Engineer: The target is small ribosomal subunit protein uS11 from Mycoplasma capricolum subsp. capricolum: MANPKPQAKKKIKKNIPKGIAHIHSTFNNTIVTVSDEKGNVLSWSSAGAIGFKGSKKSTPYAAQLISEAAAKGAMDNGVKTVSVEVKGPGPGRDAAIRALQMAGLEITSIKDTTPIPHNGVRPRKRPRG

The starting design is an 87-residue minibinder: SLQEELEAIEDEAYDAFAYLMARAMEMGLFRISLLEEFEEDIDAFLRAMRERDAERARRVAEKMMRRLKKRLKELEKEKAAIEAANQ

Modelled complex:
Amino acid sequence: MANPKPQAKKKIKKNIPKGIAHIHSTFNNTIVTVSDEKGNVLSWSSAGAIGFKGSKKSTPYAAQLISEAAAKGAMDNGVKTVSVEVKGPGPGRDAAIRALQMAGLEITSIKDTTPIPHNGVRPRKRPRG
Amino acid sequence: SLQEELEAIEDEAYDAFAYLMARAMEMGLFRISLLEEFEEDIDAFLRAMRERDAERARRVAEKMMRRLKKRLKELEKEKAAIEAANQ
Repeated sequence: MANPKPQAKKKIKKNIPKGIAHIHSTFNNTIVTVSDEKGNVLSWSSAGAIGFKGSKKSTPYAAQLISEAAAKGAMDNGVKTVSVEVKGPGPGRDAAIRALQMAGLEITSIKDTTPIPHNGVRPRKRPRG
Repeated sequence: SLQEELEAIEDEAYDAFAYLMARAMEMGLFRISLLEEFEEDIDAFLRAMRERDAERARRVAEKMMRRLKKRLKELEKEKAAIEAANQ
């Protein structure tokens, strides 16, 4: 991004200290969006937004970079703390969450909104007979 | 292989998703409610992927991609209407 001449004003837009980080994690993809509590998107990132293509998007490293980009954009808007809503089981999930913290955001809570799995954790018992 | 097929389906769907979000952000129309409009599609897709059901994953992804394209056209109309109202 080109750097325009320095501005005399020190203040940025209204400080938004609390945000919500929305992580959508899948096998190959991570999307991180940071919004305020009213639903205004302050920052977002995806593999395409940071220049990843094809199978290179499928790594926890890509998820880390994606999450760092979104976090930095949110911090430019004054965000200091986020609650995290994560959806999906992908390998980048934990990397994306950690990258939010490493970028400087304080995580106040993590809520997993992944749809209920259809595994066999509680199968019907067979009747004996 | 089944894993490669599932990953290809996912990539197509999420590339389309990312494109909509990028365009919405450029237009100043990216609110979190836009993502919420696709929560059920995403949930169904994740369920099909967890069950490794490639046929259902493809059907859900194709439906989601059609909805994403339609929504983009709606956003473009919305942007044009906002600009006209501001003139």

How does it sit on the target?

Analyst: Every structure and binding effect here is computed, not measured. The binder uses two helices and their connecting loop. On the first helix, E7, E10, D11 and Y14 gather around target residues T26 to N29, while A18, M21, A22 and M25 cover the target's W44. The loop carries F30, R31 and I32, near the target's G39 to V41. The second helix lies against target H24 and P115, with its E39 and D43 forming salt bridges to target K87. This design is our first reference, and a variant replaces the reference only by outranking it.

Engineer: What does M21V do?

Analyst: It is predicted to be severely damaging. The binder's M21 reaches from the first helix to target I31 and W44, and with valine the binder cannot be placed reliably. A short, branched side chain probably fails to span that hydrophobic patch, and it also suits a helix less well.

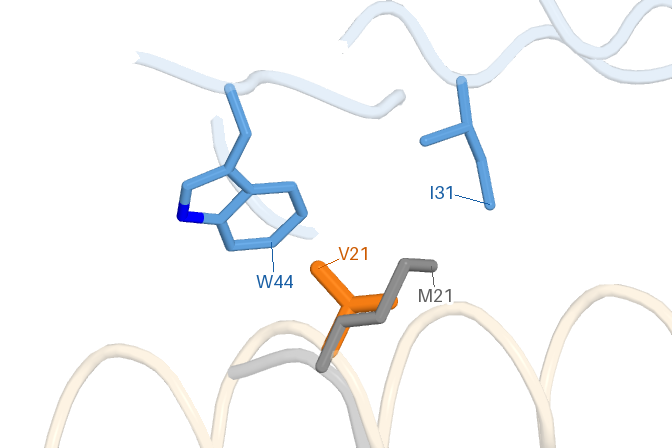
M21V beside target I31 and W44, with the old side chain gray, the new one orange and target residues blue. Here and below, any dashes link polar atoms that lie close in one sampled model; a bond that most other predictions lack is treated as absent in the text.

Engineer: And R31Y, in the loop?

Analyst: Predicted affinity is far lower. Arginine hydrogen-bonds to the target's N40, whereas the tyrosine variant has no dependable binding arrangement. A rigid ring may be unable to supply the polar contact of a long, flexible chain.

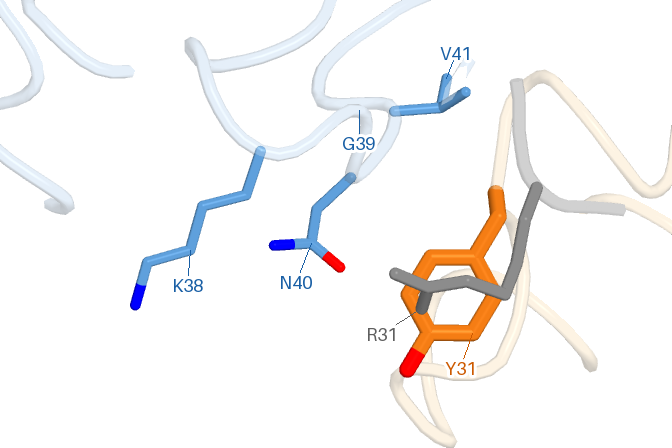
R31Y with target K38, G39, N40 and V41.

Engineer: What about R31M together with L35Y?

Analyst: The predicted effect is strongly negative. The binder sits differently, with position 31 exchanging its bond to target N40 for contacts with H24 and T33, including a backbone hydrogen bond to H24. Position 35, on the second helix, leaves target H24 for I31, W44 and a hydrogen bond to S46. New contacts need not make a better interface, though neither mutation can be blamed alone.

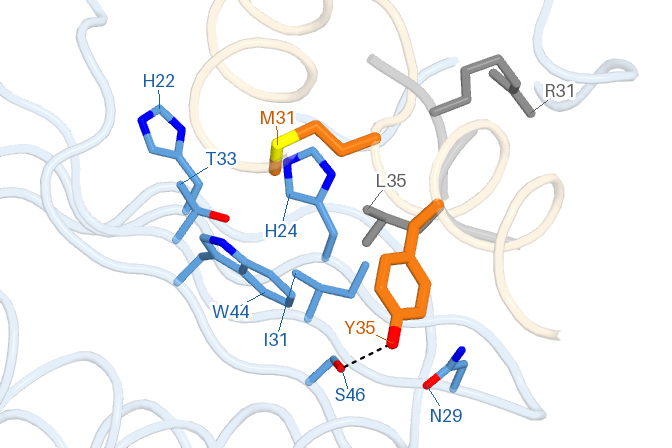
R31M and L35Y near target H24, I31, T33, W44 and S46, with the old binder overlaid on the new pose.

Engineer: How does E39L fare?

Analyst: It is predicted to be deleterious. The salt bridge to target K87 gives way to a leucine contact with H24, and the binder shifts. Its L35 gains target I31, but its E7 loses N28, and its E10 loses hydrogen bonds to T26 and the N28 backbone. The added hydrophobic contact apparently does not repay those losses.

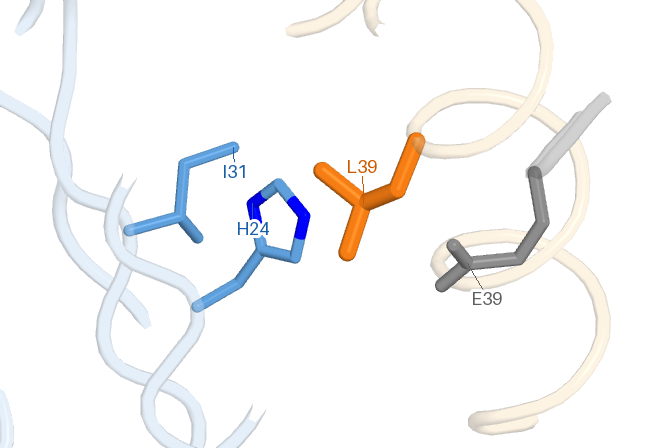
E39L with target H24 and I31, the old binder superimposed on the new pose.

Engineer: Suppose A22G and F30Q come together.

Analyst: That pair is predicted to be highly damaging. In the reference, both residues touch target W44, and F30 also meets T33 and V41. The variant's placement is uncertain. Glycine may loosen the helix and glutamine removes an aromatic surface, but this round cannot separate their effects.

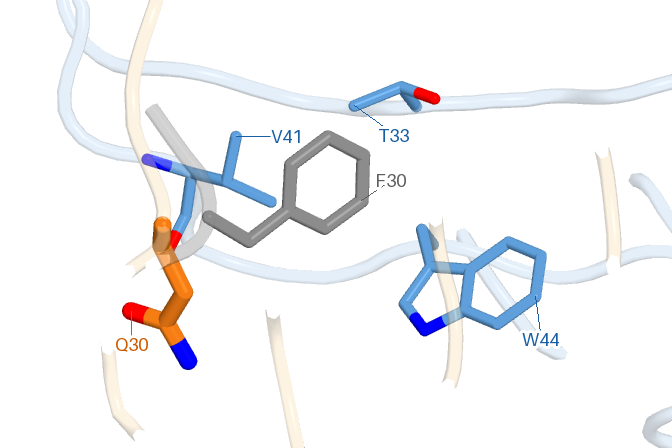
F30Q near target T33, V41 and W44, with the variant overlaid on the earlier pose.

Engineer: What happens with A22L alone?

Analyst: Predicted affinity is lower. Alanine fits against the target's W44, while the larger leucine only grazes it, and the binder's F30 loses target T33. This suggests that a small side chain lets the surrounding residues settle closer.

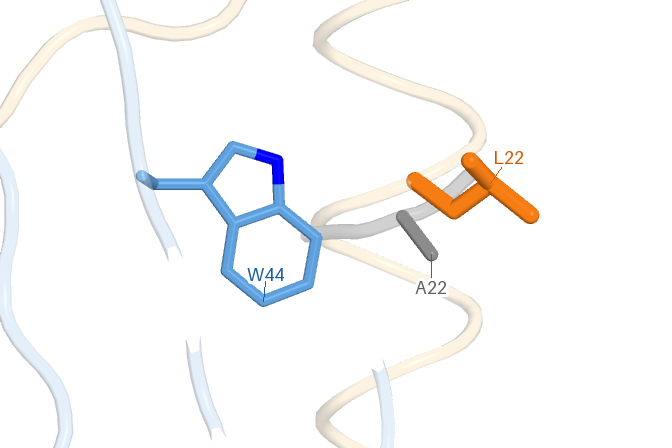
A22L beside target W44.

Engineer: And L35N?

Analyst: The predicted effect is negative, and large. Leucine rests against the target's H24, and with asparagine no reliable complex emerges. A polar amide is probably a poor substitute for a hydrophobic surface against that ring.

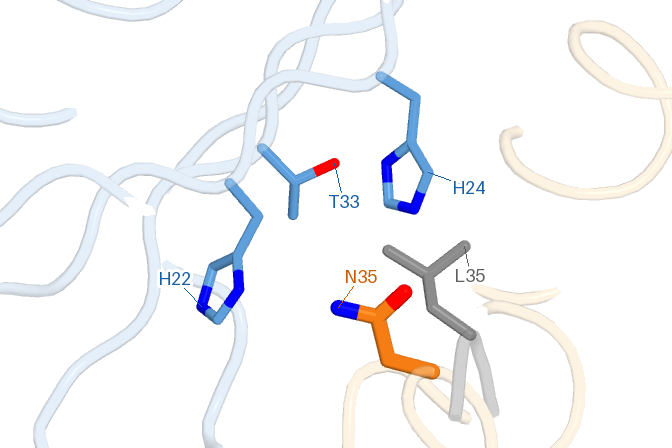
L35N near target H22, H24 and T33, with the variant placed on the earlier pose.

Engineer: What does Y14W do on the first helix?

Analyst: It is predicted to be damaging. Tryptophan touches the same target residues as tyrosine: T26, N29 and I31. However, the binder's E7 loses contact with N28 and its E10 loses a hydrogen bond to N29, so the larger ring may disturb its neighbours.

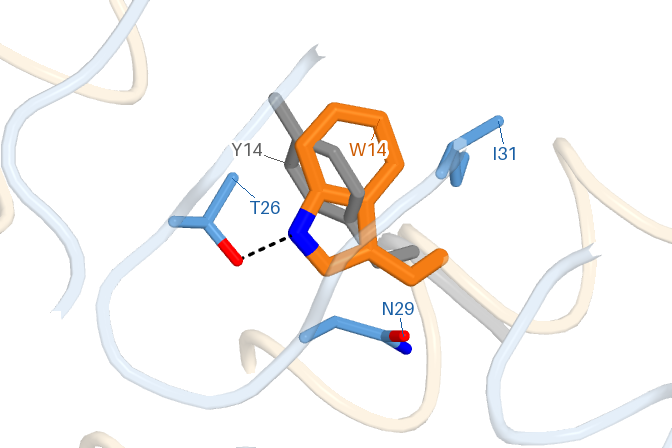
Y14W with target T26, N29 and I31.

Engineer: Back in the loop, how about R31S?

Analyst: Serine is predicted to be strongly deleterious. The hydrogen bond to target N40 disappears, leaving only faint contact with G39 and V41. The binder's F17 gains target I31, but its F30 loses T33 and its L46 loses P115. Serine seems too short to do arginine's job.

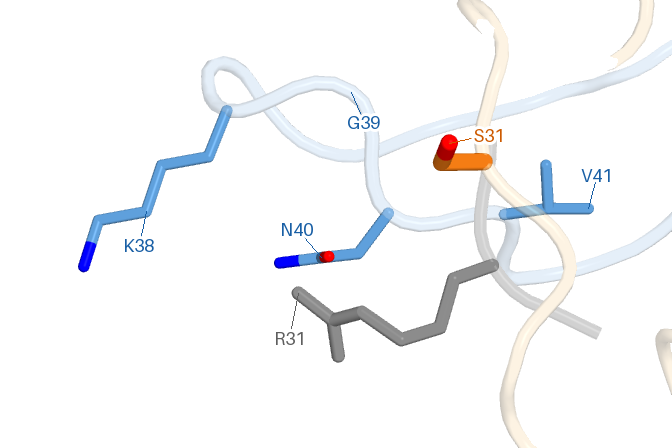
R31S beside the target stretch from K38 to V41.

Engineer: And R31A combined with E39A?

Analyst: Predicted affinity is much lower. Alanines can supply neither the side-chain hydrogen bond to target N40 nor the salt bridge to K87, and the binder has no well-defined position. How the cost divides between them is unknown.

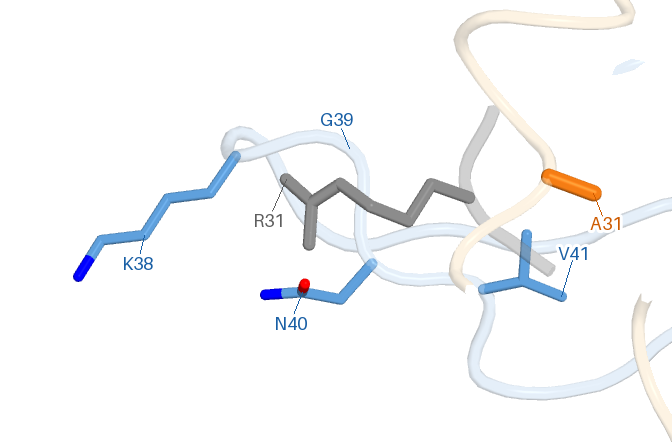
R31A near target K38 to V41, with the variant superimposed on the earlier pose.

Engineer: What if R31E reverses the charge?

Analyst: The predicted effect is negative. Glutamate only brushes the target's G39, N40 and V41, without the hydrogen bond. Losing that bond plausibly hurts every replacement here. Yet glutamate costs less than serine or tyrosine, a difference that the contacts do not explain.

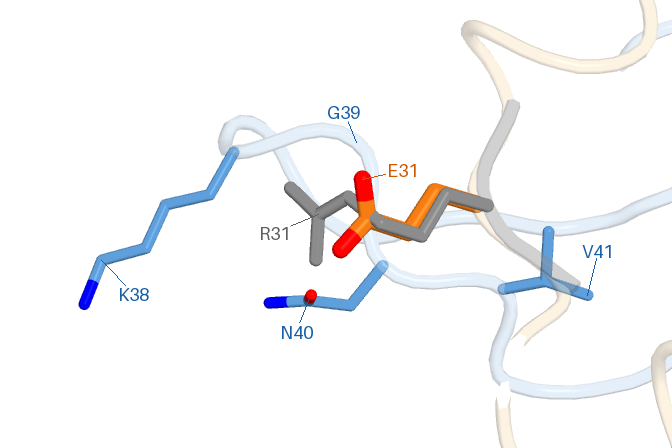
R31E alongside target K38, G39, N40 and V41.

Engineer: How do D11Q and A18W fare together?

Analyst: They are predicted to be deleterious. The binder's D11 hydrogen-bonds to target N28 and N29, whereas glutamine finds no lasting partner. Tryptophan at 18 keeps alanine's contact with target W44 and adds A49. The binder shifts, its E7 losing N28 and its E10 losing bonds to T26 and the N28 backbone. Either the lost polar contacts or the added bulk could be responsible.

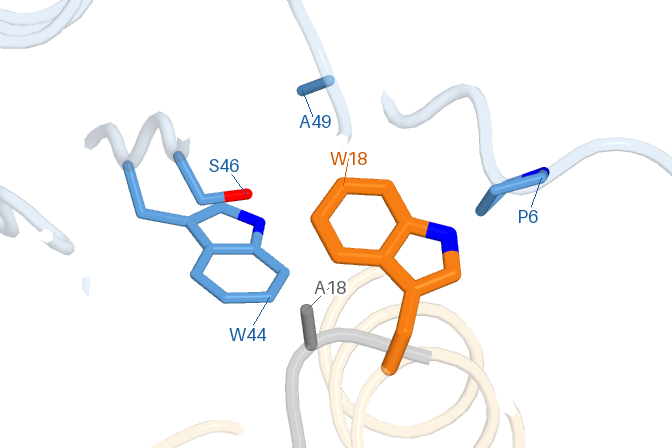
A18W with target P6, W44, S46 and A49.

Engineer: What about E39D?

Analyst: This mutation is predicted to be advantageous, and the variant becomes the reference. Glutamate's salt bridge to target K87 dwindles to a marginal contact with aspartate. Meanwhile the binder's I42 gains K87, and its Y14 loses target I31. Given the leucine result, a shorter side chain that stays acidic may fit best, but the contacts offer no clear explanation.

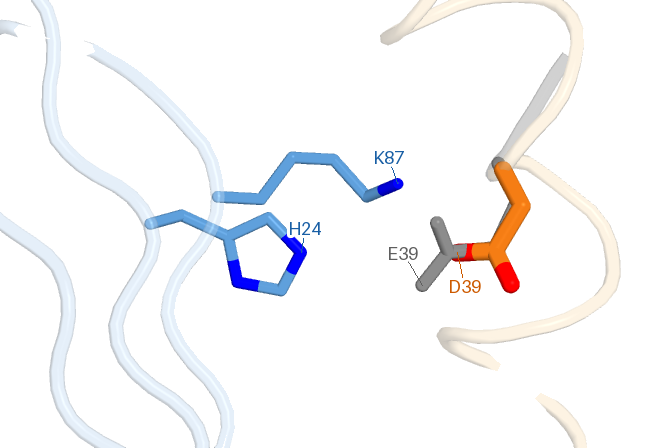
E39D beside target H24 and K87.

Engineer: With D39 carried forward, what does D43M do?

Analyst: Predicted affinity is lower than the new reference's. Aspartate at 43 pairs with target K87 and touches P115, while methionine keeps only a trace of the P115 contact. The binder shifts, bringing its E36 to K87 and its I32 to T33, while its E7 loses N28 and its E10 rearranges its contacts. The replacement salt bridge apparently does not compensate, which suggests that the acid at 43 helps position the helix.

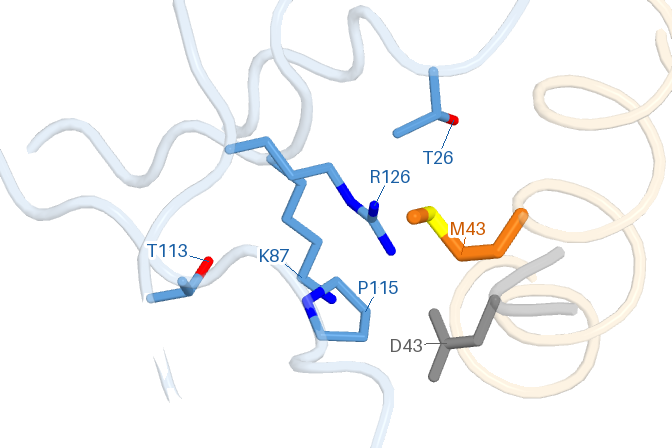
D43M with target T26, K87, T113, P115 and R126.

Engineer: And E10S with L46D?

Analyst: The pair is predicted to be beneficial, so both join the reference. Previously, the binder's E10 hydrogen-bonds across target T26 to N29, and its L46 touches K87, G88 and P115. Now the binder shifts, and D46 lies against target T26 and F27, bonding to N28 and to the backbone of F27 and N28. S10 bonds to target K57. The binder's E7 and D11 leave N28 for the region around target G54.

In effect, an acid on the second helix takes over the target loop from one on the first. Carboxylates accept hydrogen bonds well from backbone and side-chain amides, which may explain the fit, but neither mutation is tested alone.

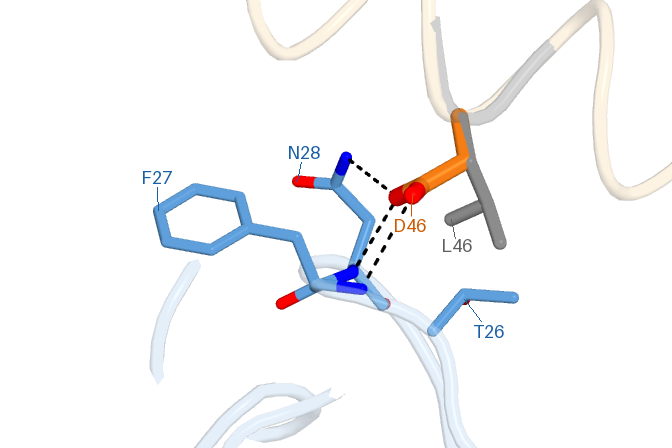
L46D with target T26, F27 and N28, the old binder overlaid on the new pose.

Engineer: What does F17L do on that background?

Analyst: Its predicted effect is positive, and it is carried forward. Phenylalanine on the first helix rests against the target's I31, while leucine hardly reaches it. Less bulk might ease the fit, though the contacts alone do not account for the gain.

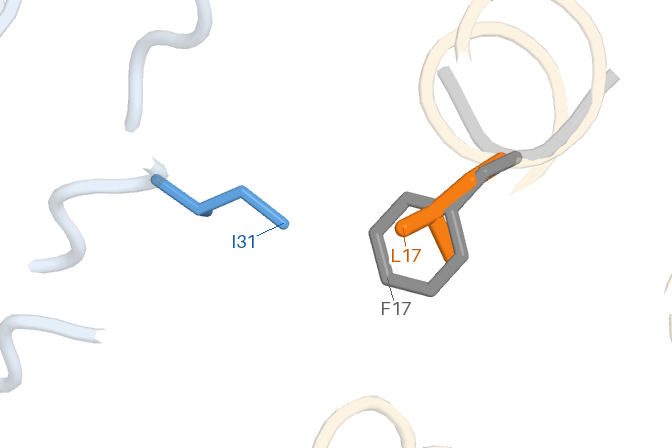
F17L beside target I31.

Engineer: And F45L on the second helix?

Analyst: It is predicted to be neutral, so the reference stays. Phenylalanine only skims target N28, and leucine has no consistent target contact. The binder's S10 loses its bonds to K57 and its M21 loses I31, suggesting that those particular contacts are dispensable in this arrangement.

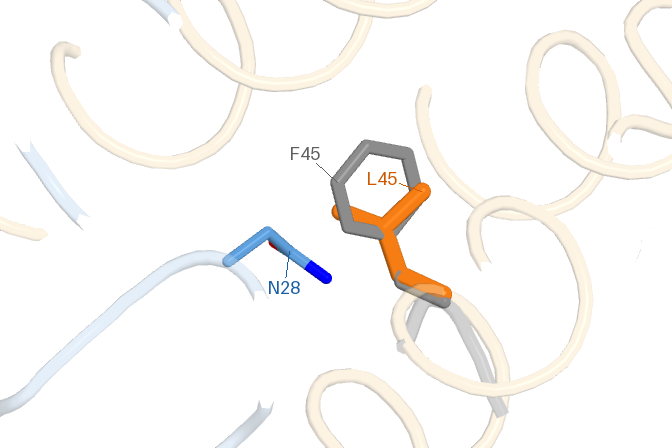
F45L near target N28.

Engineer: How about E7D?

Analyst: Predicted affinity is about the same, and E7 is retained. Either acid touches the target's G54, so length seems to matter little. The binder's S10 loses its backbone hydrogen bond to K57 at no evident cost.

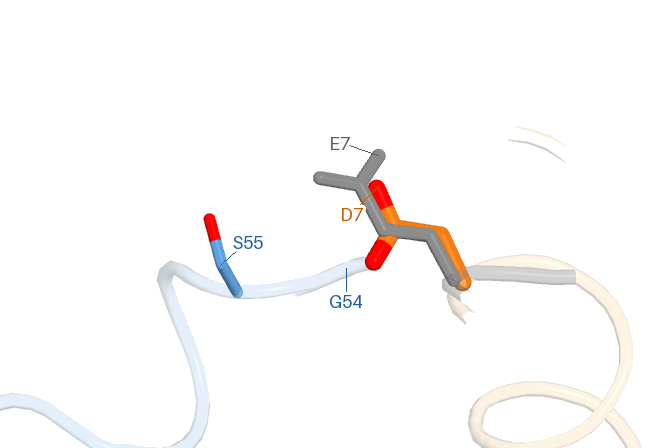
E7D with target G54 and S55.

Engineer: What about E7I together with Y14T?

Analyst: The combination is predicted to be tolerated, ranking about level with the reference without replacing it. Isoleucine keeps the contact with target G54. Threonine keeps tyrosine's contact with target N29 and adds K57, while the binder's A18 gains G48. Neither the charge nor the ring appears essential, although opposing effects could cancel.

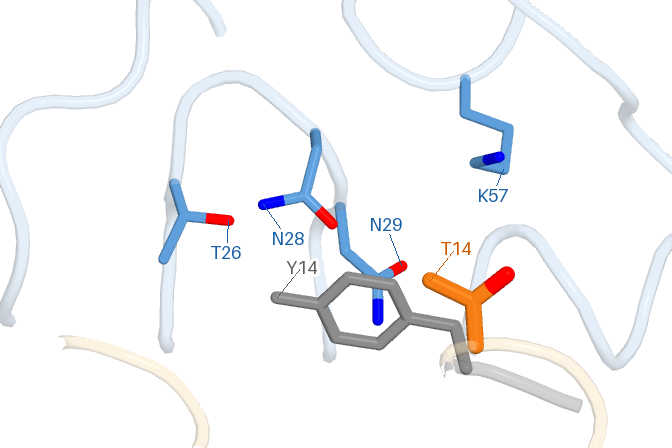
Y14T with target T26, N28, N29 and K57.

Engineer: Which design is best overall?

Analyst: The one carrying E10S, F17L, E39D and L46D, whose predicted affinity is far higher than the start's and whose interface is modelled with confidence: SLQEELEAISDEAYDALAYLMARAMEMGLFRISLLEEFDEDIDAFDRAMRERDAERARRVAEKMMRRLKKRLKELEKEKAAIEAANQ

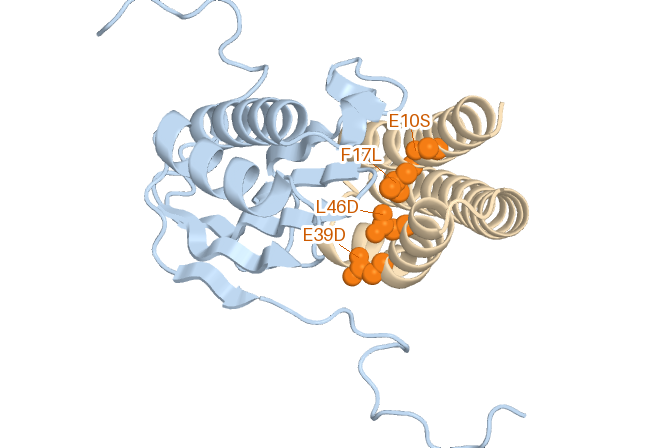
The final complex, with the target pale blue, the binder pale orange and side chains that differ from the start as orange spheres.

Engineer: What does this target want from a binder?

Analyst: The predictions favor a hydrophobic cluster around target W44, built from the binder's A18, M21, A22, M25 and F30, with a long side chain at 21 and a small one at 22. In the binder's loop, they favor arginine at 31 reaching target N40, flanked by backbone hydrogen bonds from F30 to V41 and from I32 to G39. Leucine suits position 35, which ends up against target I31.

The favored polar surface is acidic. On the binder's second helix, D39 and D43 hydrogen-bond to target H24, and D39 also forms a salt bridge with K87 in the final arrangement. D46, favored in combination with S10, holds the target's F27 and N28. On the first helix, D11 and D15 pair with target K57 and K53, respectively.

Binder positions 7 and 45 look permissive. The predictions argue against replacing R31, putting valine at 21 or asparagine at 35, adding bulk at 14 or 22, and trading the acids at 39 or 43 for hydrophobic side chains.